# Side-chain swaps in a nanobody against a Vibrio antirestriction protein

The target is an antirestriction protein from Vibrio, possibly a single domain of it.

Target sequence: MITSSILGQDDRLRFFPSITKQYIFFEQAVYHFFEKMCEDYDGAYWEFVELDNGGKFLYPRGKDIWHLVNSTTQESHDLSAEAAGICVTLITLSYYAMNAWEQEDQIELNKLAILEQQLYQYAMQLSEADNIRNIIN

Starting nanobody (VHH), numbered sequentially along the chain: QVQLQESGGGLVQPGGSLRLSCAASGTDVGYNVMGWYRQAPGKERELVASITWKGYILYAESVEGRFTISRDNVKNTLYLQMNSLKPEDTAMYYCRDESDESWGQGTQVTVSS

Here is the predicted structure of the unmutated complex.
């Protein structure tokens, strides 16, 4: 069973750099994708989470339930904050993995793909696993 | 626990072909990031080819166009088809599960006239 830990204030600066060398753009992309998926999103404080298998994600505080829509498929679900954050993190990781592949950056591609797989494993043990899977496709 | 067993190495003339296999247990080659590495005598181990769980494939520049990585999810086996082999391809070849950081024992490829 994979376990999660919310990062304390002192560790937050290293969170995005541990994901990708493009970490400033990655962080902005997470918030941009979430804004596009969640019509009533008006900013939030985000918790940063590390998994004991090495995976990472972030989720928005402020609501217990977030309504997300994948604009490409029109799939929609009401999700907990954790599940909503996992969805947008997986989507952003997938986008950056595709970009690393297009740039023929083998090291970056493998790193992002491993992080994506590690987070997906965690997601699939949650009660919201089916909803997460449906949204991110 | 993950176990990876390579096979298919051997002695071949320049221009020849070999197909390496990596039989996996305790892991799912279709679900993980997998790679082939090689180590020539006196050199560091280098990544030759990788395939991600979503099927993204990259090759080292020195082998692109000549080697093909693939997998068979039913047999749970990773492959490296090696064509147009050159003496500089001579090395011990290793399978690696990048997600679990597990290594196989290696299989020797020797390209010599």
């Amino acid at each position: 069973m994979i376990t999660s830990s919310i990062l304390g204030q002192d560790d937050r600066l290293r969170f995005f750099p541990s994901i990708t060398k493009q970490y400033i753009f990655f962080e902005q992309a997470v918030y941009h994708f979430f804004e596009k998926m969640c019509e009533d999103y008006d900013g939030a404080y985000w918790e940063f989470v590390e998994l004991d298998n090495g995976g990472k994600f972030l989720y928005p505080r402020g609501k217990d339930i977030w309504h997300l829509v994948n604009s490409t498929t029109q799939e929609s679900h009401d999700l907990s904050a954790e599940a909503a954050g996992i969805c947008v993190t997986l989507i952003t990781l997938s986008y950056y993995a595709m970009n690393a592949w297009e740039q023929e950056d083998q090291i970056e591609l493998n790193k992002l793909a491993i992080l994506e797989q590690q987070l997906y494993q965690y997601a699939m043990q949650l009660s919201e696993a089916d909803n997460i899977r449906n949204i991110i496709n | 626990q993950v176990q990876l067993q390579e096979s298919g190495g051997g002695l071949v003339q320049p221009g020849g072909s070999l197909r390496l296999s990596c039989a996996a247990s305790g892991t799912d080659v279709g679900y993980n990031v997998m790679g082939w590495y090689r180590q020539a005598p006196g050199k560091e181990r280098e990544l030759v080819a990788s395939i991600t769980w979503k099927g993204y494939i990259l090759y080292a520049e020195s082998v692109e166009g000549r080697f093909t990585i693939s997998r068979d999810n039913v047999k749970n086996t990773l492959y490296l088809q090696m064509n147009s082999l050159k003496p500089e391809d001579t090395a011990m070849y290793y399978c690696r599960d990048e997600s679990d950081e597990s290594w196989g024992q290696g299989t020797q490829v020797t390209v010599s006239s």

Every structure and binding outcome here is a computed prediction, and none has been measured.

## CDR2 and the target's helices

Does Y56M increase binding to the target, decrease it, or leave it unchanged?

Result: Predicted binding increases, and this candidate replaces the starting design as the reference, the best so far.

In the binder's CDR2, Y56 lies against the target's M98, W101 and L109, and methionine keeps all three partners. A flexible, nonpolar chain may fit this hydrophobic patch more easily than a rigid ring with a hydroxyl. Nearby, the binder's W53 picks up contact with target A113, while its S50 loses a hydrogen bond to target Q106.

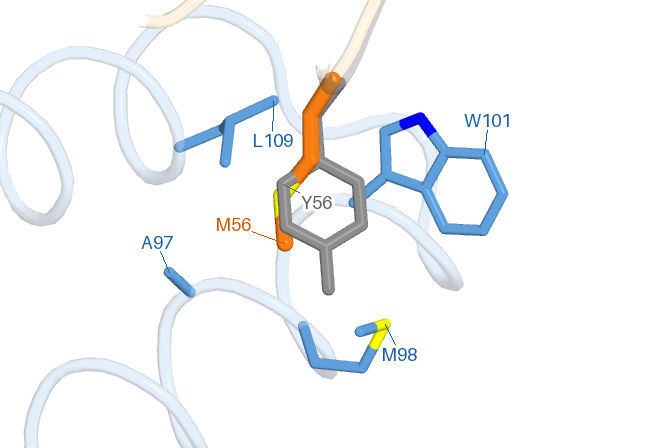
Y56M beside the target's A97, M98, W101 and L109, with the old side chain in gray, the new one in orange and target residues in blue. These views use one predicted model apiece and draw its polar contacts as dashes; the description keeps to bonds found in a majority of the models.

Does W53F compromise binding relative to the reference?

Result: Yes, predicted binding is weaker, so W53 stays.

This CDR2 tryptophan rests on the target's A113, E116, Q117 and Y120 and hydrogen-bonds to the backbone of A113. Phenylalanine, smaller and lacking a ring NH, keeps only E116 and Q117. The binder's K54 also stops packing against target E116, though it gains a hydrogen bond to target S94. Being aromatic seems insufficient here.

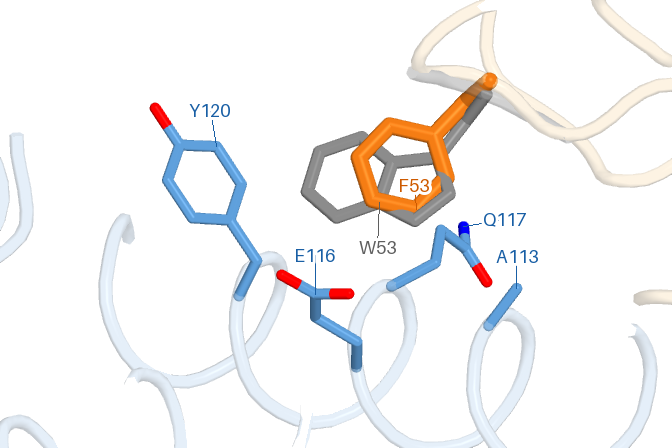
W53F with the target's A113, E116, Q117 and Y120.

Would T52S damage the interface?

Result: Yes, predicted binding suffers badly, and the swap is dropped.

The binder's T52 sits against the target's L109 and A113. Serine keeps the hydroxyl and gives up just a methyl group, which plausibly fills the space beside those nonpolar residues. This remains an inference, because the candidate cannot be placed on the target reliably enough to read its contacts.

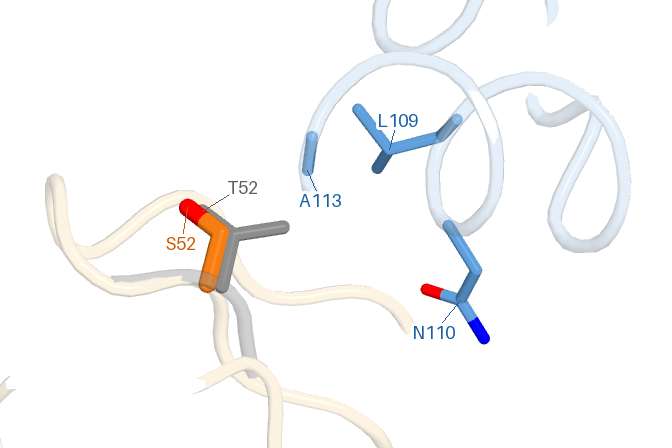
T52S with the target's L109, N110 and A113.

How would you characterise the effect of Y59D?

Result: Neutral. Predicted binding is about the same, and the reference stands.

At the end of CDR2, Y59 only grazes the target's Q106, and aspartate does likewise. Trading a large ring for a small acid is a drastic chemical change, but this side chain probably lies too far toward the rim for it to matter.

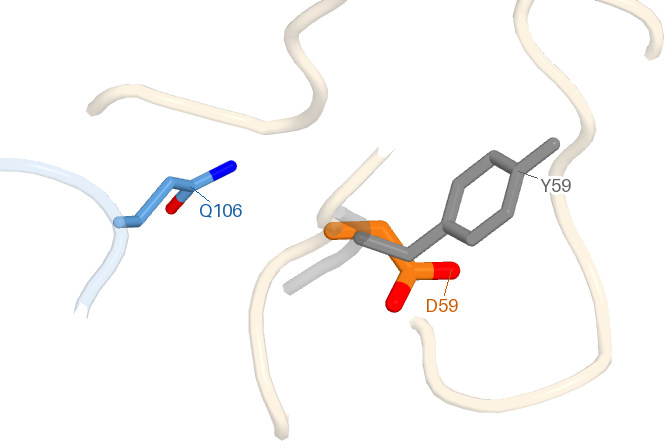
Y59D near the target's Q106.

Does Y59I improve complementarity with the target?

Result: No, predicted binding is essentially unchanged, and Y59 is kept.

Isoleucine gives up even the faint touch on target Q106. That glutamine changes partners, losing a hydrogen bond with the backbone of the binder's L58 and gaining one with the framework's Y37. With aromatic, acidic and aliphatic residues faring alike, position 59 appears to contribute little.

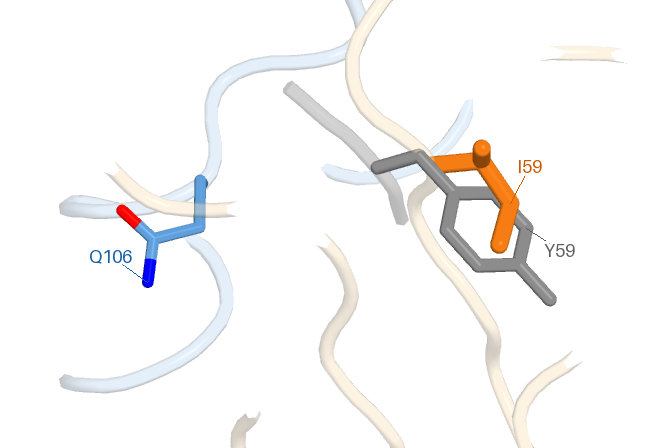
Y59I near the target's Q106.

With T52K, does binding rise, fall or stay level?

Result: Predicted binding falls steeply, so the reference retains T52.

Lysine brings a long, charged chain to the spot where threonine meets the target's L109 and A113. As with serine, no trustworthy bound arrangement emerges. Since both a smaller and a larger residue fare poorly, the likely reading is a snug site suited to threonine's compact, branched shape.

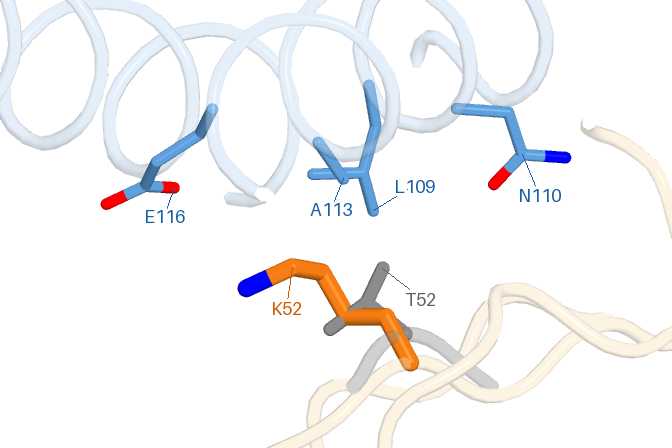
T52K laid onto the reference's pose, with the target's L109, N110, A113 and E116.

## CDR3 beside the target's I114 and Q117

Does S99N compromise binding?

Result: No, it is a predicted improvement, and the candidate becomes the reference, carrying Y56M+S99N.

In CDR3, S99 hardly reaches the target's I114 and Q117. Asparagine extends farther, packing against I114 and forming a hydrogen bond with Q117. Its amide can both donate and accept hydrogen bonds, which suits a glutamine partner, and the two firmer contacts probably account for the gain.

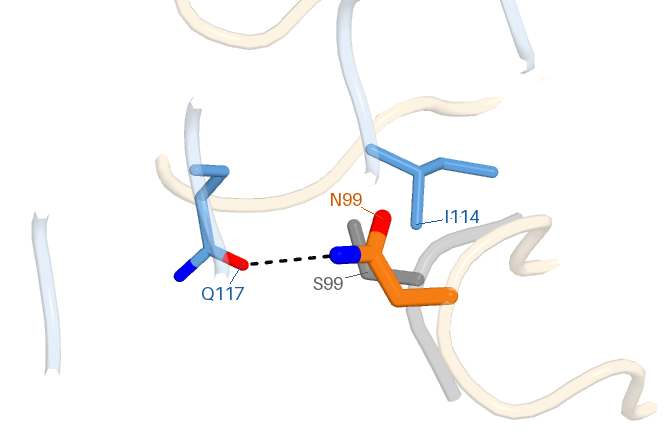
S99N with the target's I114 and Q117.

## The strands flanking CDR2, around the target's Q106

Can you tell whether L58I damages the interface?

Result: It does not, and binding is predicted to benefit. The reference is now Y56M+L58I+S99N.

The binder's L58 touches the target's W101, E104, Q106 and L109, and its backbone hydrogen-bonds to Q106. Isoleucine keeps the packing on E104, Q106 and L109 but loses W101 and the backbone bond, while the binder's Y37 gains a hydrogen bond to Q106.

These contacts do not readily explain the improvement, since the same exchange of hydrogen bonds brings no benefit with Y59I. Isoleucine branches next to the backbone and tends to favor strands, so it may steady this segment.

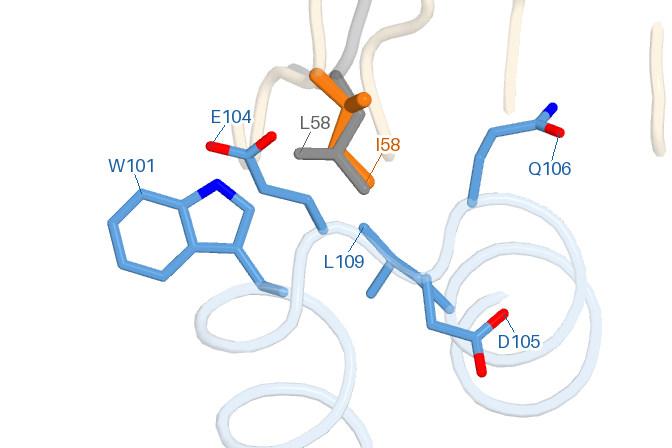
L58I with the target's W101, E104, D105, Q106 and L109.

What effect would you expect from S50G?

Result: Strongly unfavourable. Predicted binding drops a long way, and S50 remains.

In the reference, this serine at the base of CDR2 only brushes the target's Q106 and N110, and glycine makes no lasting contact. So small a loss cannot readily explain so large an effect. Glycine may loosen the strand or leave a gap, a reminder that a residue can matter while making little direct contact.

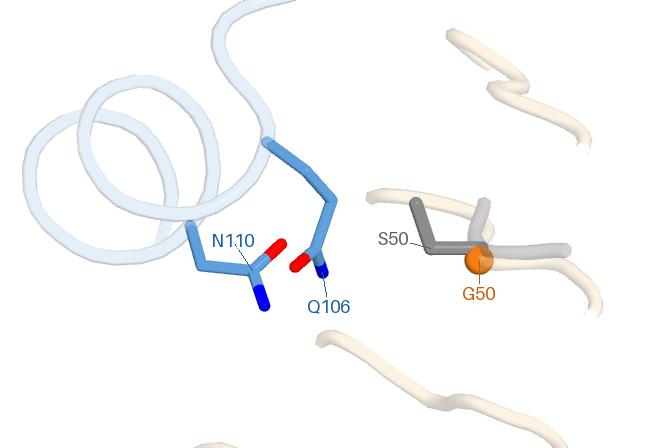
S50G with the target's Q106 and N110.

## CDR1 and CDR3 at the rim

Does Y31R give a better fit to the target?

Result: No, predicted binding stays about level, and the swap is not carried forward.

The CDR1 tyrosine leans on the target's Q117 and Q121, whereas arginine merely skims them. The ring's packing goes at no evident cost, which suggests that these contacts at the polar edge of the site add little.

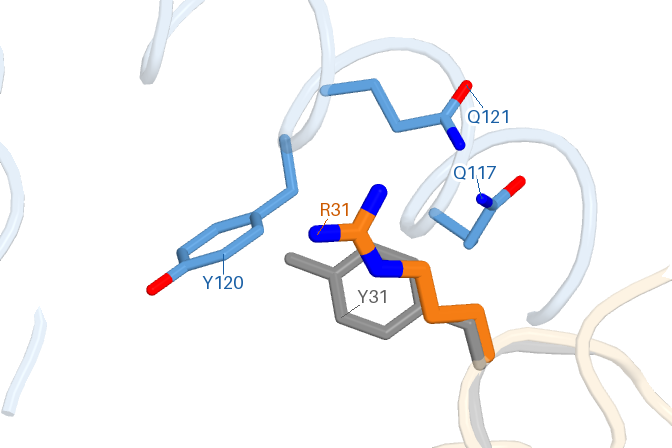
Y31R with the target's Q117, Y120 and Q121.

Is binding increased, decreased or unchanged by D100Y?

Result: It is predicted to be roughly unchanged, leaving the reference as it is.

Neither aspartate nor tyrosine at this CDR3 position holds a contact with the target. Although it is next in sequence to N99, the added ring apparently finds no target surface to rest against.

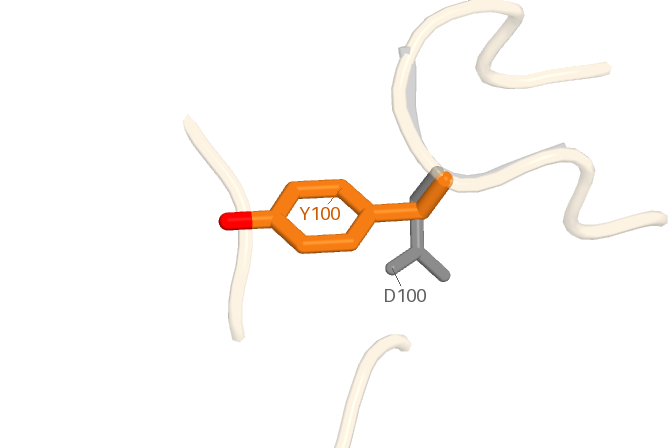
D100Y, with no target residue close enough to be drawn.

## CDR2 along the target's W101 to Y120

Does I58V compromise binding relative to the reference?

Result: Yes, and the predicted loss is large, so I58 stays.

Valine is branched like isoleucine but one carbon shorter. It still meets the target's E104 and Q106 but no longer reaches L109. The backbone hydrogen bond to Q106 returns and the binder's S50 bonds to target N110, while the bond from binder Y37 to Q106 disappears. Branching alone is evidently not enough, and reaching L109, as leucine and isoleucine both do, seems to matter.

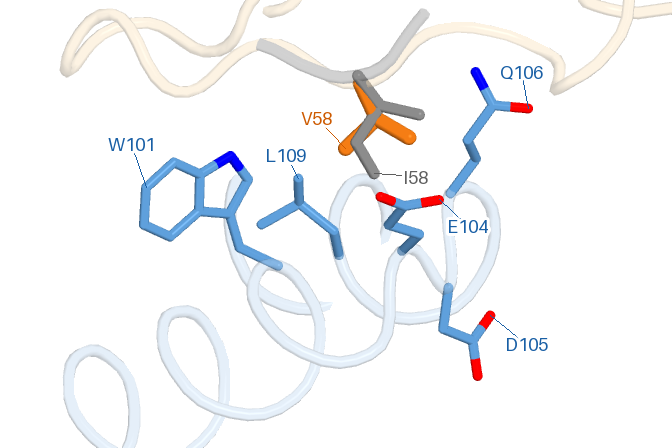
I58V with the target's W101, E104, D105, Q106 and L109.

Would I58R harm the interface?

Result: Yes, binding is expected to suffer severely, and the candidate is set aside.

Arginine packs against the target's E104, forms a salt bridge with it and hydrogen-bonds to the backbone of target W101. The binder's S50 and K54 also gain hydrogen bonds, to target Q106 and S94 respectively.

Against this, position 58 loses its packing on Q106 and L109, and M56 loses L109 too. The binder's V33 parts from target N110, and Y37 gives up its bond to Q106. The new polar links probably cannot repay the lost packing, and as with valine, the predicted decline comes with losing L109.

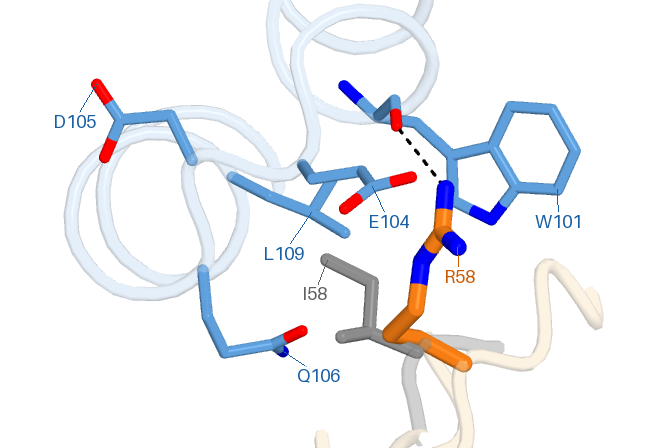
I58R with the target's W101, E104, D105, Q106 and L109.

How would you describe the effect of W53I?

Result: Unfavourable. Predicted binding weakens, and the tryptophan is retained.

Of the target's A113, E116, Q117 and Y120, all covered by tryptophan, isoleucine touches only Q117. It cannot supply the hydrogen bond to the A113 backbone, and the binder's V33 loses contact with A113 as well. A compact aliphatic group seems too small for this stretch of helix.

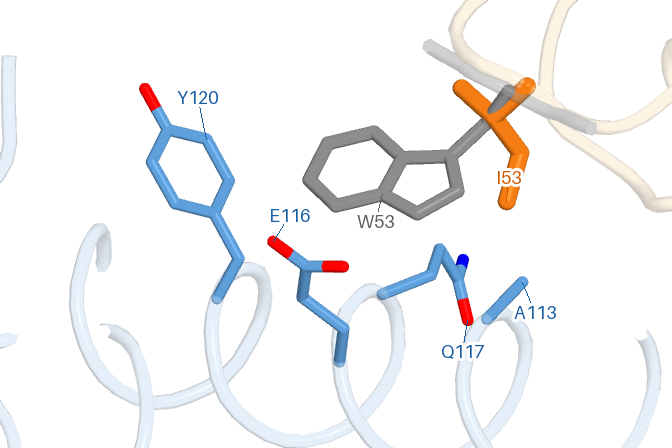
W53I with the target's A113, E116, Q117 and Y120.

Does W53L improve complementarity at the interface?

Result: No, predicted binding worsens, and the reference is unchanged.

Leucine also keeps only the contact with target Q117. All three replacements at position 53 lose A113, Y120 and the hydrogen bond together, so the value of tryptophan's breadth cannot be separated from that of its NH.

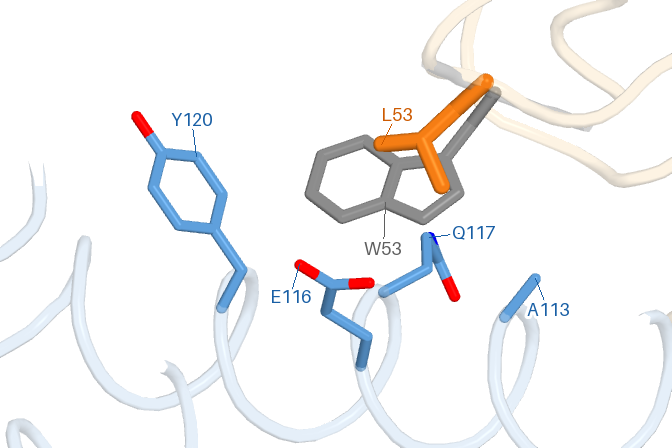
W53L with the target's A113, E116, Q117 and Y120.

## The whole interface

The best design overall is Y56M+L58I+S99N. It is predicted to bind far better than the starting nanobody, with moderate confidence in the modelled interface.

Final sequence: QVQLQESGGGLVQPGGSLRLSCAASGTDVGYNVMGWYRQAPGKERELVASITWKGMIIYAESVEGRFTISRDNVKNTLYLQMNSLKPEDTAMYYCRDENDESWGQGTQVTVSS

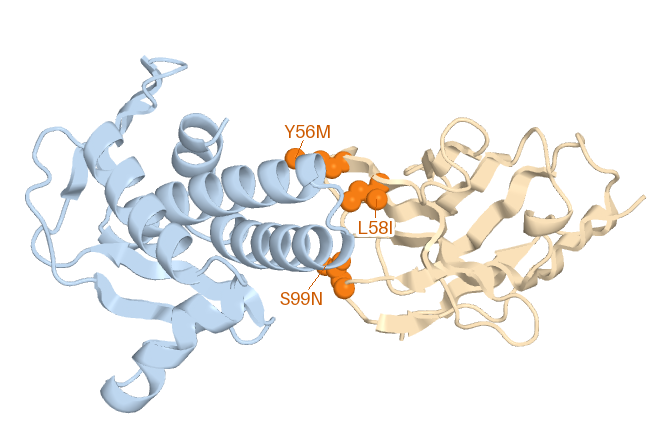
The final complex, with the target in pale blue, the binder in pale orange and the side chains that differ from the start as orange spheres.

What, then, does this target want from a binder? The predictions favor an interface carried mainly by CDR2, with closely fitted side chains around the target's L109. That means threonine at binder position 52, methionine over tyrosine at 56, and a nonpolar residue long enough to reach L109 at 58, where isoleucine does best.

Farther along the helix, they favor tryptophan at 53, spanning target A113 to Y120 and bonding to the backbone, and asparagine at 99 to engage target I114 and Q117. Serine is preferred to glycine at 50. The binder's V33, Y37, L47, K54, I57 and E98 also make modelled contacts, but no swap tests them. Positions 31, 59 and 100 tolerate the swaps tried without a predicted gain.

The predictions argue against shrinking the side chains at 50, 52, 53 or 58, and against long, positively charged residues at 52 or 58, even where one gains a salt bridge.